# Side-chain swaps in a minibinder for a ChrR-like cupin

The target was a ChrR-like cupin domain-containing protein from Roseovarius.

Target sequence: MSDPFQPTRGVTTLDRPASGTAYLNQSSVDWQETGTTGFETKPLYQSASGEMTMLMKIAPGAVSEAHAHDTVEEIYVLEGSFFDDENSYEAGDLIIRAPGAVHTAGSKSGALVLLKFSPA

Starting binder sequence: RTLAELVRRRLRRLAREYRDERAFLRAAYRLMRELARAPDEEVERLEGEDRELARKFKRAVREAREEGMLNYLQVELAFGRVAARAWRAVRREQ

Predicted complex (target, then binder):
């Protein structure tokens, strides 16, 4: 029986460059399952300080259970529509969540969003 | 006892204090943050299962962060899933 709290191998992403510029094209990254049906992510960047950037794809009709994060979460809607407990959002909308904000996430028609997590 | 069993039991105990699921979840995530951040000296003053839980959870968080901050995100999501199940289990008992 797997322990849901056991760490898995690290995921290779961009790291903070010591100088200059680092880049990647998201097409070089595979979609990964999240443990929540209909939600997949592409991890793109993480830093030792706890910054994280990823894409998230939400299948039509998918809704997550309520959860919260220990960090500031920014969500920018790239394509489709995205909703939480309070609102519906469209492409071009930016959502910012305080640490500890309990929320659901979902989409009626499917969505692609950019997620940024920042240490508080 | 496994960390998952300790978390489940603690969250079931917490769930019995609430009538509203959202209020319970807010409290559950406050507990998660407190467990992850408790200074070692405070952990060692706890007793029984509470101390065992705090020790194991702090270790799991440390190990997840050493593998990468994305693993800590997975711990947060797993905690939420266990909390949701604990809530449902307590409601079925009552």
């Amino acid at each position: 029986m797997s322990d849901p709290f056991q760490p898995t191998r690290g995921v290779t992403t961009l790291d903070r460059p010591a100088s200059g510029t680092a880049y990647l094209n998201q097409s070089s990254v595979d979609w990964q399952e999240t443990g929540t049906t209909g939600f997949e992510t592409k991890p793109l960047y993480q830093s030792a300080s706890g910054e994280m950037t990823m894409l998230m794809k939400i299948a039509p009709g998918a809704v997550s259970e309520a959860h919260a994060h220990d960090t500031v979460e920014e969500i920018y809607v790239l394509e489709g529509s995205f909703f939480d407990d309070e609102n519906s959002y469209e492409a071009g909308d930016l959502i910012i969540r305080a640490p500890g904000a309990v929320h659901t996430a979902g989409s009626k028609s499917g969505a692609l969003v950019l997620l940024k997590f920042s240490p508080a | 006892r496994t960390l998952a069993e300790l978390v489940r039991r603690r969250l079931r105990r917490l769930a019995r204090e609430y009538r509203d699921e959202r209020a319970f979840l807010r409290a559950a995530y406050r507990l998660m943050r407190e467990l992850a951040r408790a200074p070692d000296e405070e952990v060692e003053r706890l007793e029984g299962e509470d101390r065992e839980l705090a020790r194991k959870f702090k270790r799991a968080v440390r190990e997840a962060r050493e593998e990468g901050m994305l693993n800590y995100l997975q711990v947060e999501l797993a905690f939420g899933r266990v909390a949701a199940r604990a809530w449902r289990a307590v409601r079925r008992e009552q």

All structures and outcomes below were computed, and none was confirmed by experiment.

## 1. E67→S and L70→R

Swapping E67→S and L70→R in the starting binder reduced predicted binding. Binder L70 had rested against target P43, Q46 and M52, while E67 hydrogen-bonded to the backbone of target G10. The mutant could not be placed reliably, so a mismatch between arginine and that partly nonpolar patch remained conjecture.

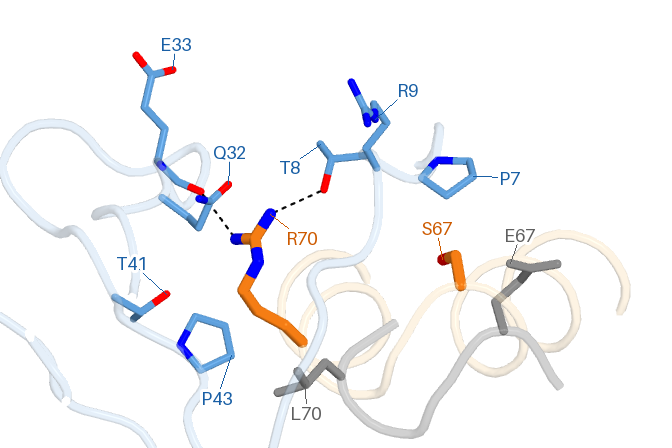
L70→R and E67→S near target P7, R9, T41 and P43, with old side chains gray, new ones orange and target residues blue. Dashes in these pictures mark polar contacts in a single prediction; the text goes by what most predictions agree on, which may be fewer bonds.

## 2. M69→Y and L77→Q

The pair M69→Y and L77→Q was disfavored by the calculation. In binder helix 5, M69 had touched target G50 and M52, and L77 had touched target H67. No dependable complex emerged to show whether added bulk at 69 or polarity at 77 was responsible.

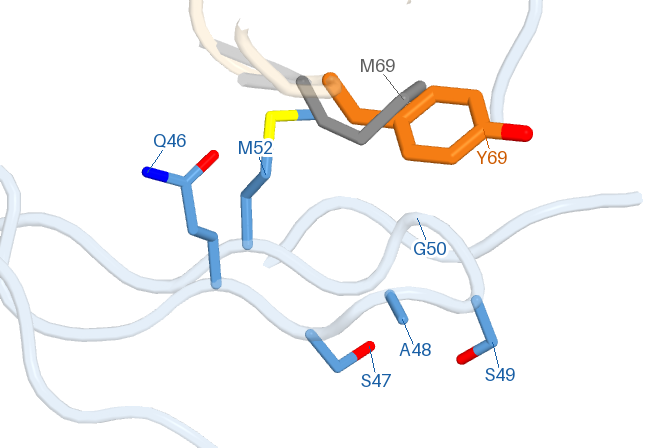
M69→Y beside target Q46, G50 and M52.

## 3. R22→T and Y29→L

R22→T with Y29→L, both in helix 2, gave a poorer predicted binder. Threonine still touched target V102 but lacked arginine's hydrogen bond to that residue's backbone and its salt bridge to target D85. Binder position 29 shifted from target H67 and A68 to H69 and D70. Either change could have accounted for the decline.

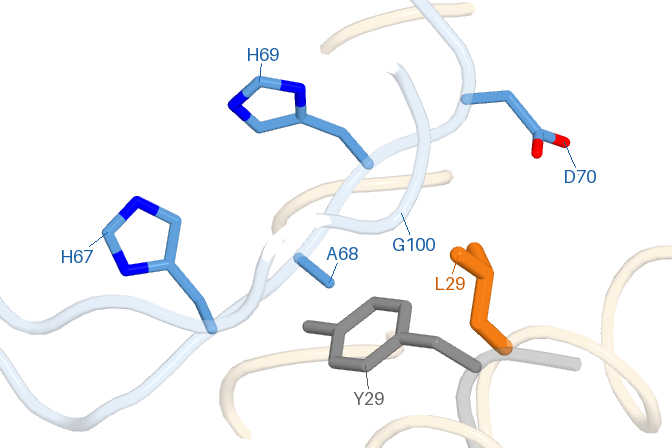
Y29→L along target H67, A68, H69 and D70.

## 4. R22→L and R37→K

Predicted affinity was lower with R22→L and R37→K. Leucine stayed against target V102 but could not pair with the charge of target D85. Binder position 37 had no persistent partner before or after, making the loss of R22 the likelier cause.

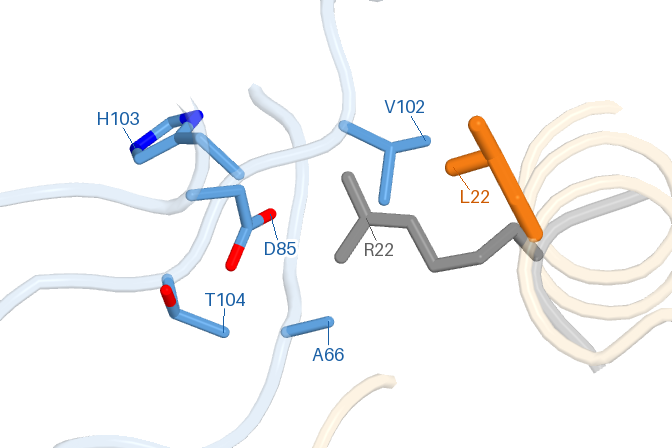
R22→L near target D85, V102 and H103.

## 5. F79→L

The single swap F79→L improved predicted binding, and this mutant became the current lead. Both side chains, projecting from helix 5, lay against target F5, so the local contact did not explain the gain. Elsewhere, binder N71 reached target P7 and binder R81 reached target E65, perhaps because the helix settled differently.

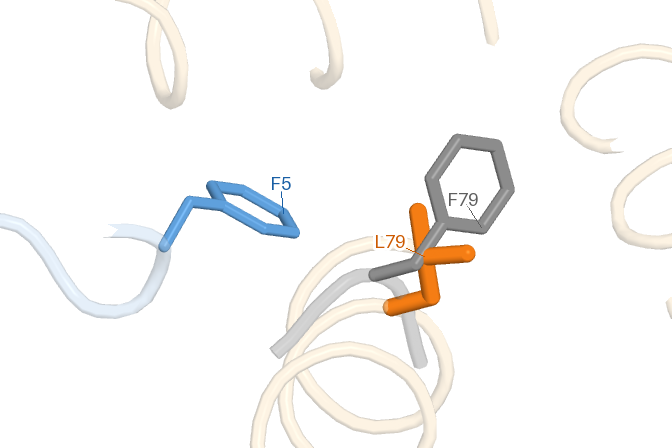
F79→L next to target F5.

## 6. R22→Q and E67→S

Adding R22→Q and E67→S to the current lead was predicted to diminish binding. Neutral glutamine only grazed target D85 and V102, and serine lost the hydrogen bond to the backbone of target G10. Polarity without charge seemed insufficient at binder position 22, although the two swaps were not separated.

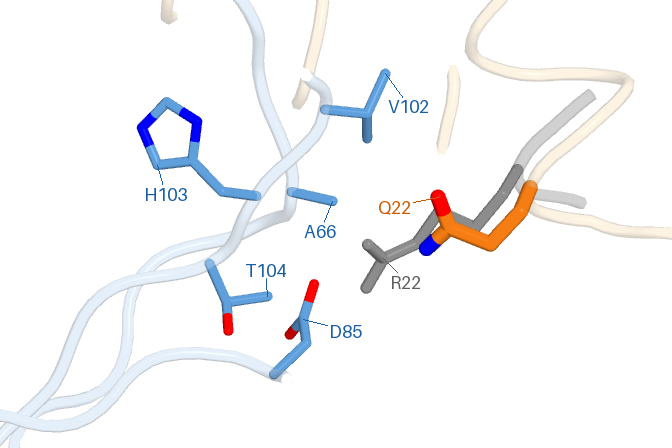
R22→Q with target D85 and V102.

## 7. R22→L

On its own, R22→L made a poorer predicted binder than the current lead. Contact with target V102 survived, while the salt bridge to target D85 disappeared. This isolated the cost of the swap and suggested that arginine's charge supplied something nonpolar contact could not.

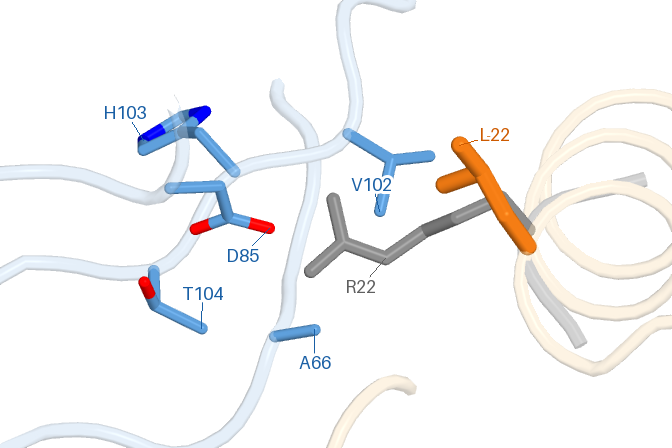
R22→L among target A66, D85 and V102.

## 8. Y72→P

The calculation disfavored Y72→P. Tyrosine had touched and hydrogen-bonded to target D70, whereas proline met target M52. Some contacts appeared elsewhere, but binder F57 left target F5 and binder R65 lost its salt bridge to target D70. Proline lacks a backbone hydrogen-bond donor and may have distorted helix 5.

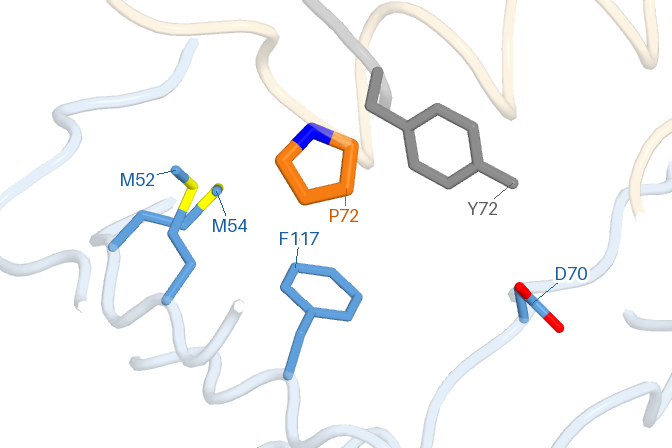
Y72→P near target M52, M54, D70 and F117.

## 9. R22→L and E76→Q

With R22→L and E76→Q together, predicted affinity was far lower. R22→L alone had cost less in the same lead, which pointed to E76→Q for the additional drop. Binder E76 had hydrogen-bonded to target H69 and the backbone of D70. Glutamine still touched H69 and bonded to D70, but the histidine hydrogen bond was gone. That bond apparently outweighed any repulsion between glutamate and the nearby aspartate.

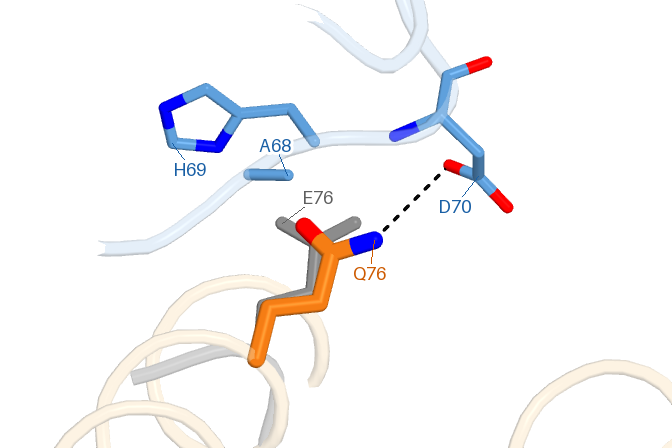
E76→Q beside target A68, H69 and D70.

## 10. L25→Y and E63→W

Predicted binding was reduced by L25→Y with E63→W. Both larger residues extended their reach: Y25 met target A66 as well as V102, and W63 lay against target Q6 and P7. However, binder Y29 moved off target H67, and binder E67 lost its bond to target G10. The added bulk may have unsettled existing contacts.

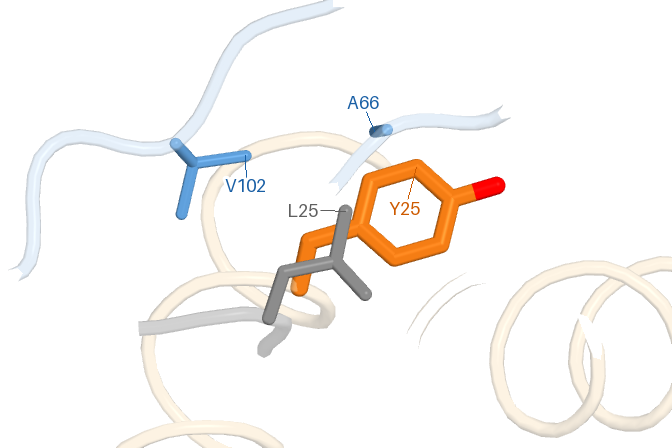
L25→Y near target A66 and V102.

## 11. Y29→T

Y29→T produced a far poorer predicted binder. The tyrosine in helix 2 had covered target H67 and A68, while threonine scarcely reached A68. A short, branched side chain was probably unable to span the gap to this loop.

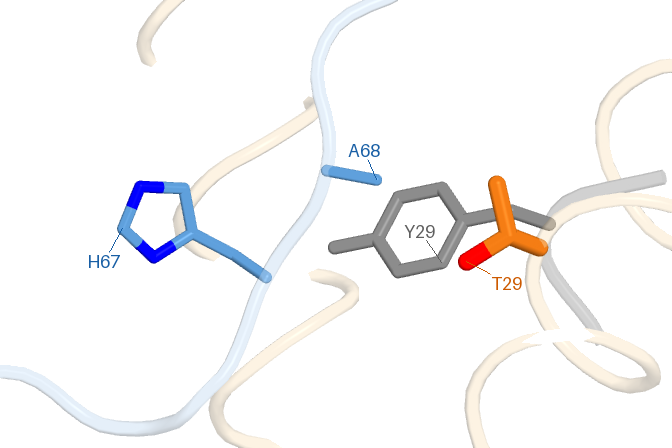
Y29→T opposite target H67 and A68.

## 12. L3→A and E76→W

The combination of L3→A and E76→W was strongly disfavored by the calculation. It trimmed a helix 1 residue that had touched target F5 and replaced the glutamate bonded to target H69 with a bulky ring. The mutant's placement was too uncertain to show which mattered more.

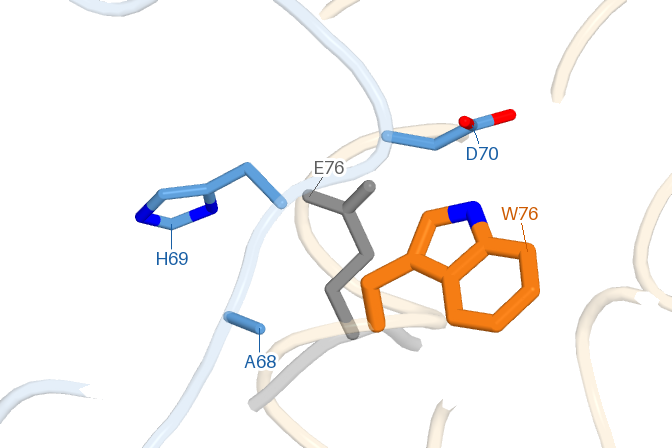
E76→W with target A68, H69 and D70.

## 13. Q74→L and G80→F

Q74→L and G80→F were predicted to boost binding, and both joined F79→L in the current lead. The old helix 5 residues had only skimmed the target. L74 now nestled against target P7, R9 and T34, and F80 against target H67 and A68. Binder Y29 exchanged target H67 for G100 and D70, hydrogen-bonding to the latter. Filling underused space with nonpolar side chains plausibly helped, though neither swap was tested alone.

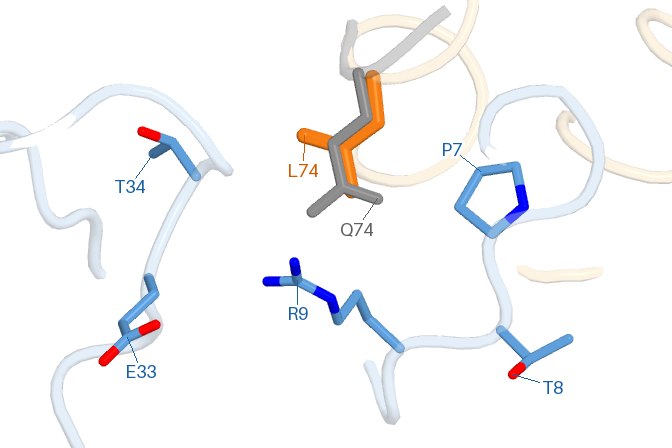
Q74→L among target P7, R9 and T34.

## 14. M69→S and E76→G

M69→S with E76→G sharply reduced predicted binding. Serine kept the backbone hydrogen bond to target Q46 and added a bond to the backbone of target S47. Glycine lost all of glutamate's contacts with target H69 and D70 and may also have loosened helix 5. Binder position 76 was therefore the stronger suspect, in line with mutant 9.

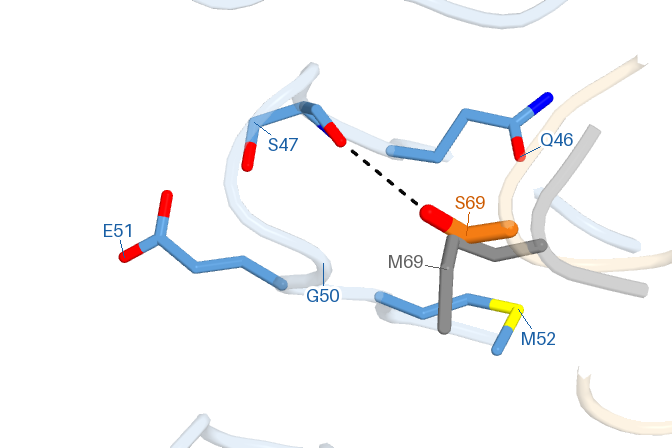
M69→S beside target Q46, S47 and M52.

## 15. L79→G

After L79→G, predicted affinity was much lower. No trustworthy arrangement of the complex was found. Glycine removed the side chain that had met target F5 and generally destabilizes helices, and either effect could have contributed.

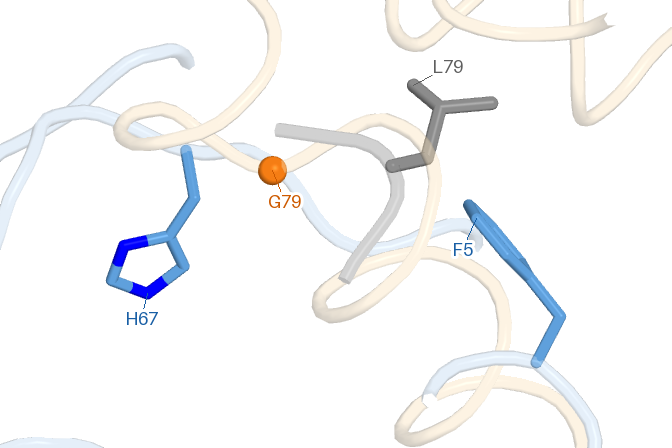
L79→G laid onto the earlier design's pose, with target F5 and H67.

## 16. R8→E and L79→F

R8→E with L79→F gave a better predicted binder, which became the current lead. The restored phenylalanine touched target F5 as leucine had, and binder position 8, in helix 1, made no lasting target contact in either form. Binder Y29 gained target P99, but the contacts offered no clear explanation. Since the reverse swap had helped in mutant 5, either R8→E contributed or the preference at 79 had changed alongside L74 and F80.

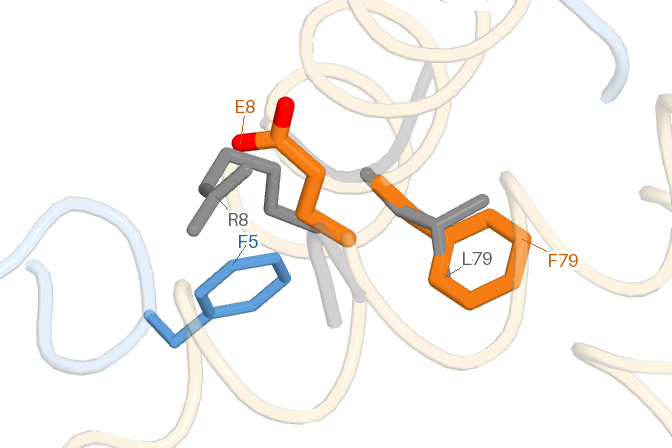
L79→F and R8→E, shown with target F5.

## 17. M69→S and L70→Y

The swaps M69→S and L70→Y were predicted to diminish binding and were not kept. Serine retained methionine's target partners. Tyrosine hydrogen-bonded to target T41 and reached P43 and M54, but lacked leucine's contact with target R9. Binder N71 also lost its hold on R9, suggesting that the larger ring disturbed the fit to the target's N-terminal loop.

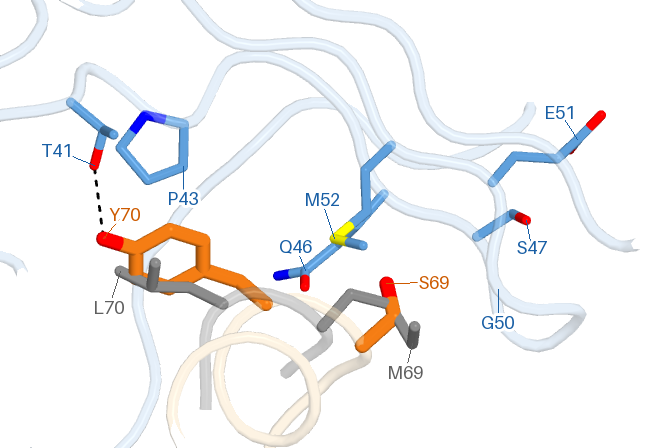
L70→Y and M69→S near target T41, P43, Q46 and M52.

## The resulting design

Mutant 16 was the best overall and a far better predicted binder than the start. It carried R8→E, Q74→L and G80→F, with position 79 back to phenylalanine, and its interface was modelled with confidence.

Final binder sequence: RTLAELVERRLRRLAREYRDERAFLRAAYRLMRELARAPDEEVERLEGEDRELARKFKRAVREAREEGMLNYLLVELAFFRVAARAWRAVRREQ

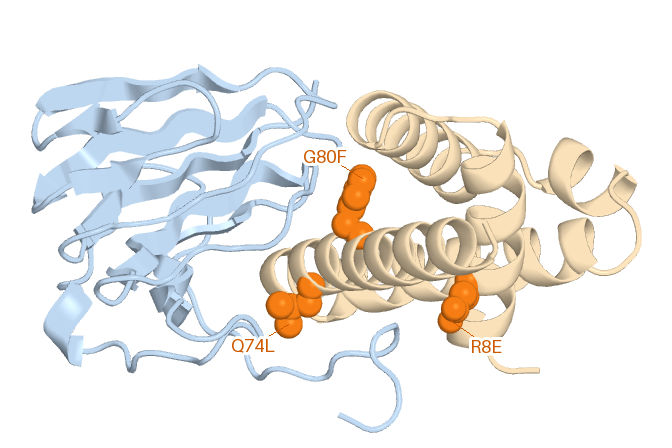
The whole final complex, with the target pale blue, the binder pale orange and side chains differing from the start as orange spheres.

## What the predictions favored

Along the target loop from H67 to D70, the predictions favored glutamate at binder position 76, hydrogen-bonded to target H69, and the long aromatic reach of tyrosine at 29. At binder position 22 they favored arginine, which paired with target D85 while lying against target V102.

Nonpolar side chains carried much of the remaining interface. Target F5 was surrounded by binder L3, A4, V7, F57, V75, A78, F79 and V82, and either leucine or phenylalanine served at 79. Binder L74 and F80 were favored as a pair, while M69, L70 and L73 rested on the target's strands.

The calculations argued against removing the charges at binder positions 22 and 76, shortening Y29, or putting proline at 72 or glycine at 79. Replacements at 69 and 70 were also disfavored, though only ever tested in pairs. Extra bulk was no general remedy: the mutant with aromatic residues at 25 and 63 made new contacts yet had lower predicted affinity.